Scientist: The target is a nucleoside deaminase from Actinomycetes, possibly one domain of it: MSGKLDEDDRGYLRMAVELSRSYRDDPRRWPFGAIVVGQGKVLGRGFNQVVELRDPSAHAEIMALRAAGDALGRHGLDDCVLYSSSEPCPMCLAACYWAAVPRVVFAATSRDLADYDFQDLAFYTELGLPAERRSMRENADREELRQDALLAVEDWARRH

The starting minibinder is: GEETKEKIKETTIEKLKELMGEDVTDSDKNLLKQVKEEFDLKEKIFESENFKVHVAKDEEYDEYFVFLYKKGELEKLLVFDEKGNLKNEFEM

Co-folded model of the target and the binder:
């Protein structure tokens, strides 16, 4: 299953890796690139713009997914493949799930990136913990506000 | 070898000219000259005001590849076999 990539996968992955070198054009960019491919062509491209846009979610993968969605006029990408220079972090992987992207292809791993102090691997580890053991404090209302929020969801469901 | 380099250079120049079209600056024309005179199969980057050529080798697959840029944007990837024949071409 995880054998060698075919010729098309390798070509698209090389393009994503080349995009990861965008820090050569703007040193604010971190070394990550991604593309979304569907219908036999590149539908979206992205590089890291977290610092540039002051947006902690502006990872290469997120930018590529947004561009592809815009190009297709829809949020679902179930006929696309994401190619990323590095293994998507938990945020980006979750974004792929929300887009219904069926396959992700990448080169550098989260473990590789940990050697350079990127937090991808640490975040995977954190999210694998039960909520009460995570470093982030998470508090929830378990009474009236919980019920009120659920009423909105139920009302929405009845209307759709 | 030298025959491989010449094949890759020739195709790269052809594809670069197609990307350039007719409205090119003096810097862009000098890029063509530099590619003709200084092409190498080692990693090499040629750059002009509006175009860039990035030549590299994939050691695992014995392939060469060339990235072509227009106005700062990656436009095309050319993939060559070990003998310098164009194997594949990808468009952004």
């Amino acid at each position: 299953m995880s054998g060698k990539l075919d010729e098309d996968d390798r070509g698209y992955l090389r393009m994503a890796v080349e995009l990861s070198r965008s820090y050569r054009d703007d040193p604010r960019r971190w070394p990550f690139g991604a593309i979304v491919v569907g219908q036999g062509k590149v539908l979206g491209r992205g590089f890291n713009q977290v610092v540039e846009l002051r947006d902690p979610s502006a990872h290469a993968e997120i930018m590529a997914l947004r561009a592809a969605g815009d190009a297709l006029g829809r949020h679902g990408l179930d006929d696309c493949v994401l190619y990323s220079s590095s293994e998507p972090c938990p945020m980006c992987l979750a974004a792929c799930y929300w887009a219904a992207v069926p396959r992700v292809v990448f080169a550098a791993t989260s473990r590789d990136l940990a050697d350079y102090d990127f937090q991808d691997l640490a975040f995977y580890t954190e999210l694998g913990l039960p909520a009460e053991r995570r470093s982030m404090r998470e508090n929830a209302d378990r009474e009236e506000l919980r019920q009120d929020a659920l009423l909105a969801v139920e009302d929405w469901a009845r209307r759709h | 070898g030298e025959e491989t380099k010449e094949k890759i250079k020739e195709t790269t120049i052809e594809k670069l000219k197609e990307l350039m079209g007719e409205d090119v600056t003096d810097s862009d024309k000098n890029l063509l000259k530099q590619v003709k005179e200084e092409f190498d199969l080692k990693e090499k980057i040629f750059e002009s005001e509006n175009f860039k050529v990035h030549v590299a080798k994939d050691e695992e697959y014995d392939e060469y590849f060339v990235f072509l840029y227009k106005k700062g944007e990656l436009e095309k990837l050319l993939v060559f076999d070990e003998k310098g024949n164009l194997k594949n071409e990808f468009e952004m």

Colleague: All the structures and binding effects here come from computation, not measurement.

Scientist: Is the binder mutation N88Q expected to increase affinity for the target?

Colleague: No, little change is expected. On the binder's fifth strand, N88 only grazes target E7 and D8. The longer glutamine rests against E7 and hydrogen bonds to D8, but that brings no clear benefit, so N88 stays.

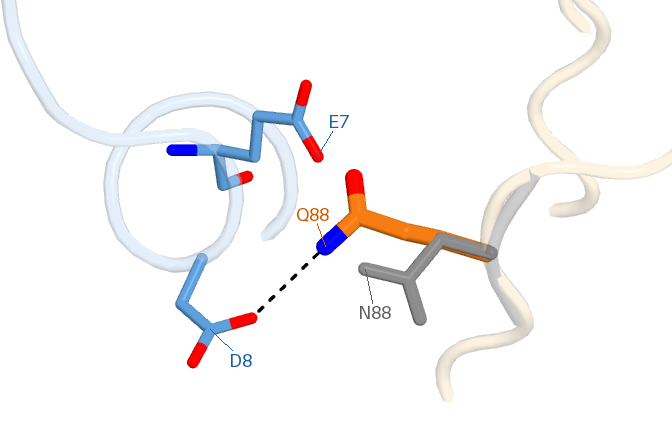
N88Q beside target E7 and D8, with the old side chain gray, the new one orange and target residues blue. In every panel, a dashed line is a polar contact in that particular model; a bond that most other predictions lack is treated as absent in the text.

Scientist: How would binding shift if the binder took on F65L?

Colleague: It would probably strengthen a great deal. Both side chains lie against target R14 from the third strand, and binder N88 gains a hydrogen bond to target E7. Leucine may fit the arginine's hydrocarbon stem better than a rigid ring, though the contacts hardly explain so large a gain. F65L is carried forward.

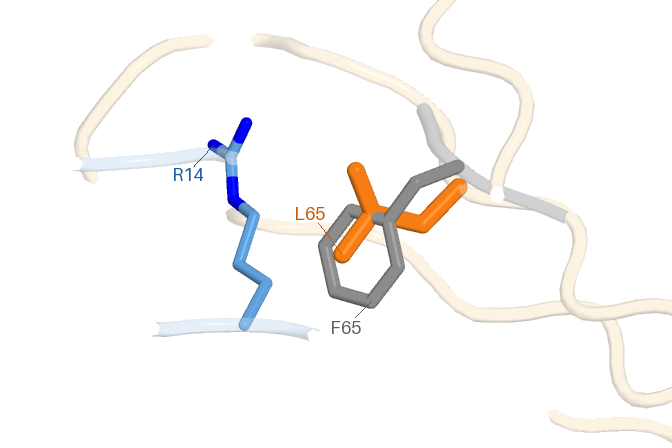
F65L beside target R14.

Scientist: What is the net effect when the best design so far takes K33S?

Colleague: Essentially none is predicted. Neither lysine nor serine makes lasting contact with the target from this spot in the binder's second helix. K33 stays.

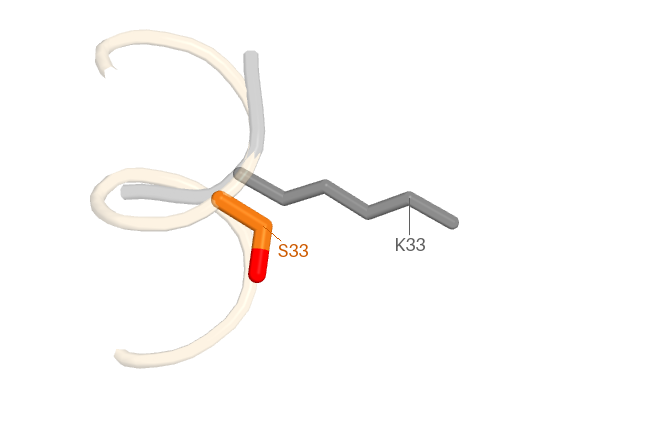
K33S, with no target residue close enough to draw.

Scientist: Is D62K harmful or helpful?

Colleague: Neither, according to the predictions. It reverses a charge on the third strand, but neither side chain engages the target, so the mutation is left behind.

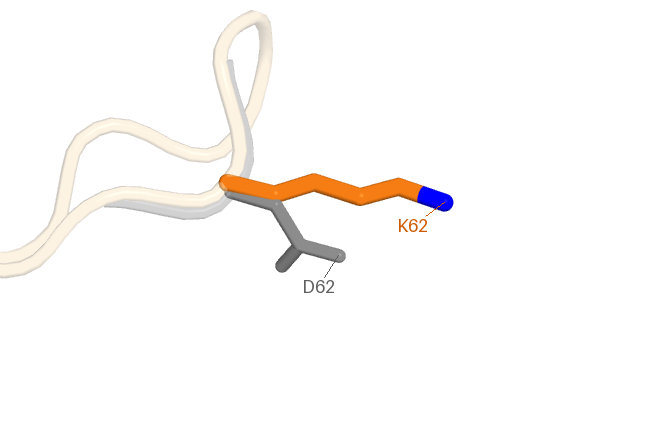
D62K, with no target residue near enough to show.

Scientist: Is K5V expected to raise affinity?

Colleague: No real change is expected. Position 5, in the binder's first helix, has no persistent target contact as either charged lysine or nonpolar valine. K5 remains.

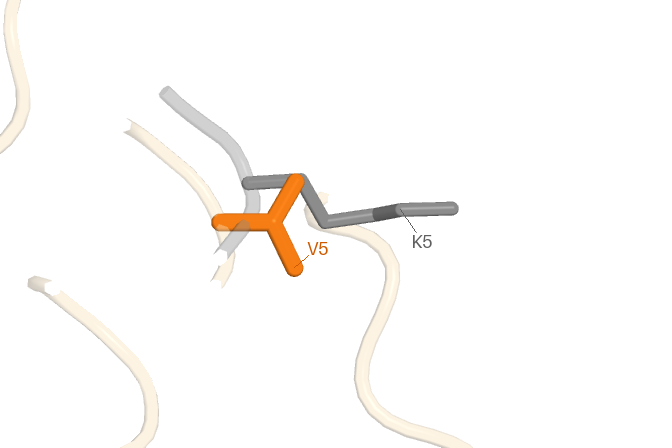
K5V, with no target residue within drawing range.

Scientist: How would binding shift with N30E?

Colleague: It would probably not shift. This is the second helix again, and the added negative charge finds no steady partner on the target, just as the asparagine finds none. N30 is kept.

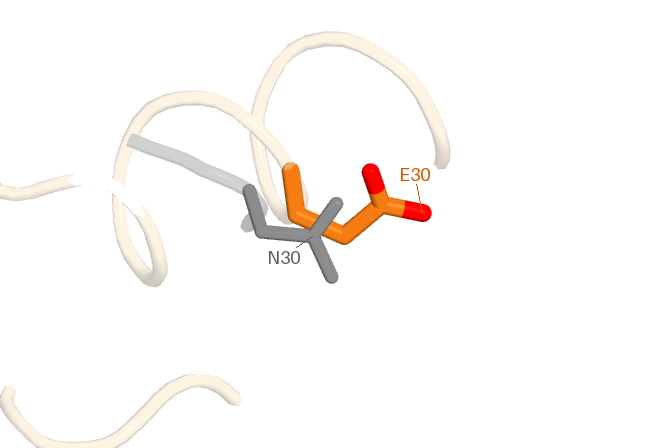
N30E, with no target residue close enough to appear.

Scientist: What is the net effect of L41P/F90Y/E91G?

Colleague: A predicted net gain. Binder position 41, in a loop, stays clear of the target. On the fifth strand, F90 lies against target D8, G11, Y12 and M15. Tyrosine gives up M15 but keeps the rest, and its hydroxyl allows hydrogen bonds to D8 and the backbone of E7. E91 only brushes target M15 and V42, whereas glycine makes a backbone-to-backbone hydrogen bond with V42.

Nearby, binder E73 settles against target R45 and binder E75 forms a salt bridge with it, while binder M92 leaves target M15, L19 and I35. This round cannot divide the credit, and all three mutations are carried forward.

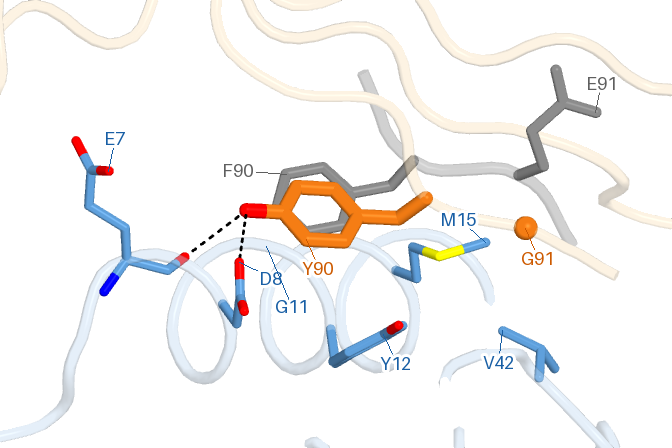
F90Y and E91G with target E7, D8, G11, Y12, M15 and V42.

Scientist: Is D58L harmful or helpful?

Colleague: Very harmful, the predictions suggest. From the second strand, D58 lies against target R14 and forms a salt bridge with it. Leucine is similar in size but uncharged, and scarcely reaches R14. Losing the charge pair is the likely cost, so D58 stays.

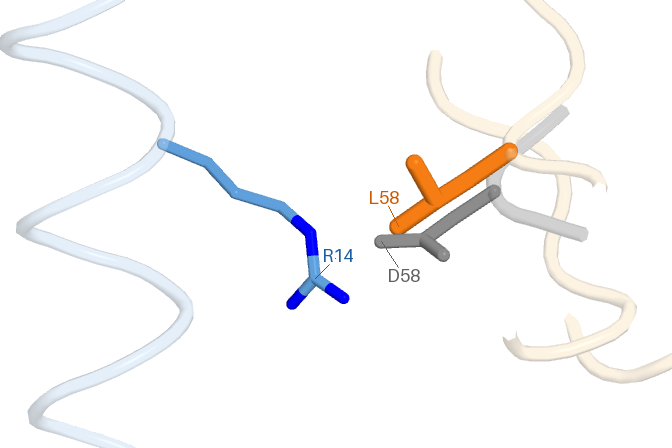
D58L beside target R14.

Scientist: Is G91E expected to increase affinity?

Colleague: No, a decrease is expected. Restoring glutamate removes the backbone hydrogen bond to target V42, along with binder E73's packing and E75's salt bridge at target R45. Binder M92 returns to target M15, L19 and I35, apparently without making up for it. This isolates glycine as a contributor, perhaps because its flexibility lets the backbone meet the target's strand. G91 is kept.

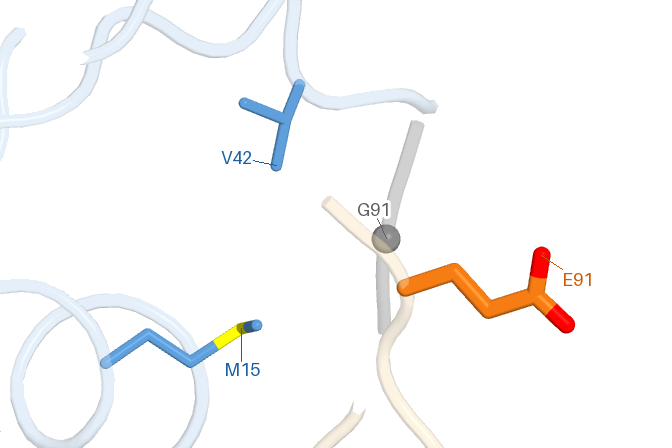
G91E with target M15 and V42.

Scientist: How would binding shift with H54F/E63D/E73D?

Colleague: It would likely weaken. On the second strand, H54 hydrogen bonds to target E18, while phenylalanine can only rest against it. The shorter aspartates at 63 and 73, on the third and fourth strands, keep their salt bridges to target R14 and R45 respectively. The lost hydrogen bond is a plausible cause, but it isn't tested alone. None of these is adopted.

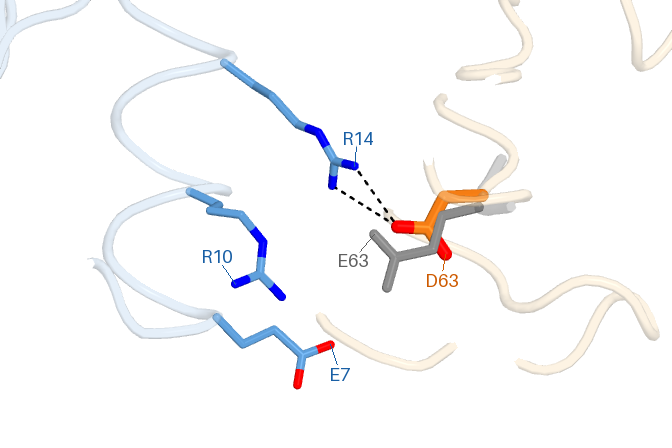
E63D with target E7, R10 and R14.

Scientist: What is the net effect of Y90L?

Colleague: A net loss in predicted binding. Leucine still touches target G11 and Y12, but gives up the packing on D8 and the hydrogen bonds to D8 and the E7 backbone. Binder N88 picks up a hydrogen bond to D8, which seems not to compensate. The site appears to suit tyrosine's long ring and polar tip, so Y90 stays.

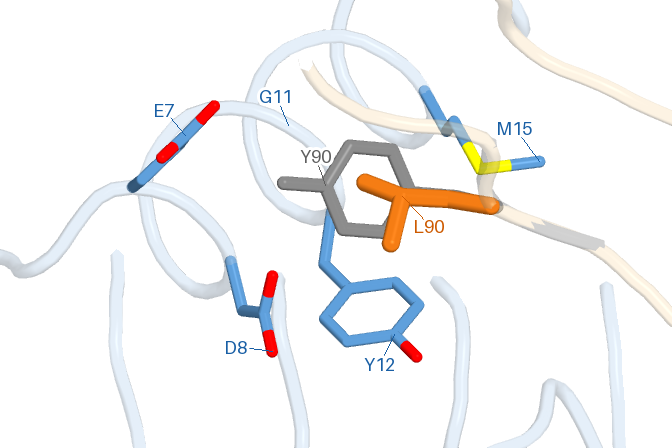
Y90L with target E7, D8, G11, Y12 and M15.

Scientist: Is Y61R/E63A/E73W harmful or helpful?

Colleague: Severely harmful, by prediction. Y61, in a binder loop, rests on target R10, and arginine keeps that contact but sets positive charge against positive charge. Alanine at 63 loses the salt bridge to target R14. Tryptophan at 73 lies against target R45 and F47, but cannot replace glutamate's salt bridge to R45. Each worsens the charge match with an arginine, though their shares are unknown. All are dropped.

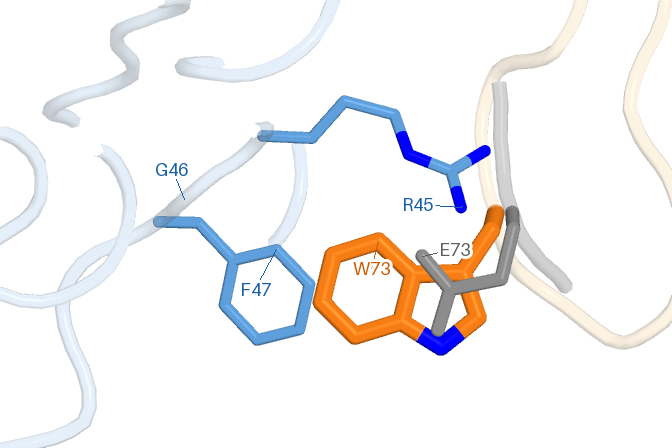
E73W with target R45, G46 and F47.

Scientist: Is D58V expected to increase affinity?

Colleague: No, a large decrease is expected. Valine loses the salt bridge and hardly meets target R14, and binder Y61 comes away from target R10. With leucine faring similarly, the aspartate's charge looks like the important feature. D58 remains.

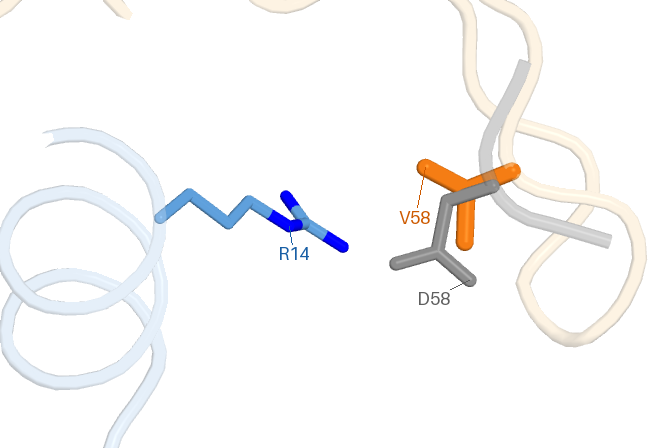
D58V beside target R14.

Scientist: How would binding shift with K76L/V79D/M92Q?

Colleague: It would likely weaken. On the fourth strand, position 76 only skims target M15 either way, while aspartate at 79 turns a glancing contact with target R14 into a salt bridge. At the binder's end, M92 lies against target V42 and R45, but the more polar glutamine just grazes R45.

Binder G91 also loses its hydrogen bond to V42, and binder E75 trades its salt bridge with R45 for a backbone hydrogen bond. Those losses may outweigh the new charge pair. The best design so far is unchanged.

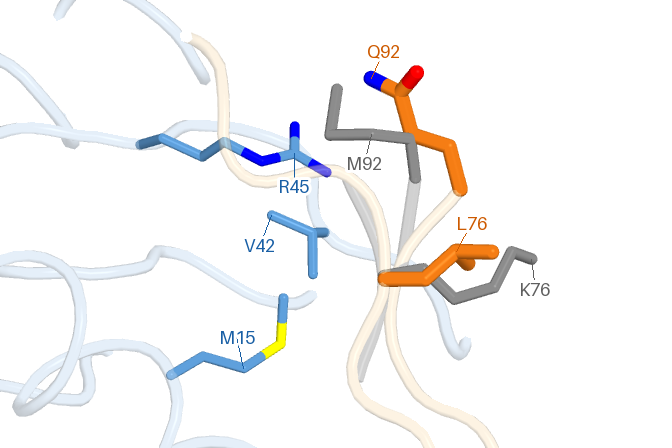
M92Q and K76L with target M15, V42 and R45.

Scientist: What is the net effect of E73D/L74W/M92Q?

Colleague: A large net loss is predicted. From the fourth strand, L74 nestles against target M15, E18 and L19 and makes a backbone hydrogen bond to R45. Tryptophan gives all that up and lies on V42 and R45 instead. Binder D73 has a backbone hydrogen bond to R45 in place of the salt bridge, and Q92 only brushes target K41 and V42. The bulky ring may force the binder to sit differently, but no mutation is isolated, and none is kept.

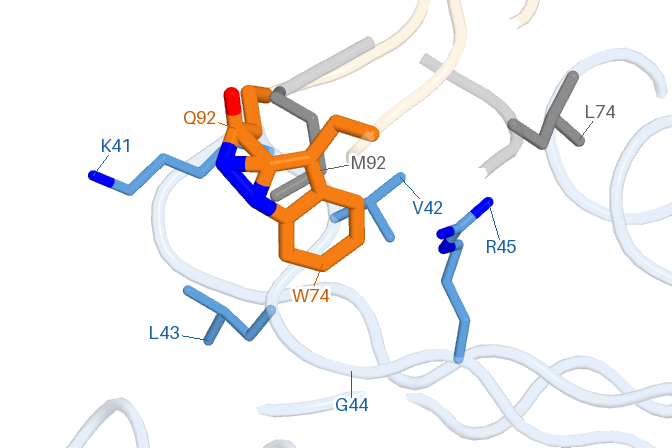
L74W and M92Q with target K41, V42, L43, G44 and R45, the old binder laid onto the new pose.

Scientist: Is Y61K/E63D/K76F harmful or helpful?

Colleague: Harmful, going by the predictions. Lysine at 61 loses tyrosine's packing on target R10 and puts a like charge beside it. Aspartate at 63 keeps the salt bridge to target R14, and phenylalanine at 76, like lysine, scarcely meets target M15. Position 61 is the natural suspect, although E63D appears in an earlier weakened variant too. These are left behind.

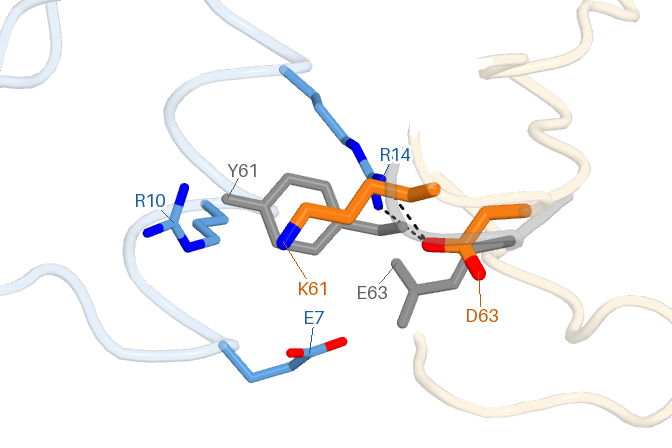
E63D and Y61K with target E7, R10 and R14.

Scientist: Which design comes out best overall?

Colleague: The one carrying L41P/F65L/F90Y/E91G, which is predicted to bind far better than the start, with a confidently modelled interface: GEETKEKIKETTIEKLKELMGEDVTDSDKNLLKQVKEEFDPKEKIFESENFKVHVAKDEEYDEYLVFLYKKGELEKLLVFDEKGNLKNEYGM

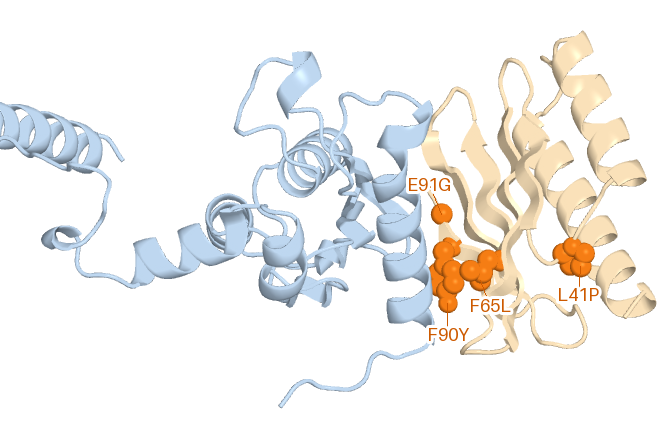
The whole final complex, with the target pale blue, the binder pale orange and side chains that differ from the start as orange spheres.

Scientist: So what does this target want from a binder?

Colleague: The predictions favor a sheet laid against the target's helix from E7 to L19, with acids meeting its arginines. Target R14 pairs with binder D58, the clearest requirement, and with E63, while leucine beats phenylalanine beside it at 65. Target R45 pairs with binder E73 and E75.

They also favor tyrosine at binder position 90 for packing and hydrogen bonding around target D8, and glycine at 91 for the backbone link to target V42. With less direct evidence, they support hydrogen bond donors such as binder H54 and Y69 at target E18, Y61 against target R10, and medium-sized nonpolar side chains at 74, 77 and 92.

They disfavor nonpolar replacements for D58 and, judging from combined mutations, positive charge at 61, tryptophan at 74 and glutamine at 92. The single mutations away from the interface make little predicted difference.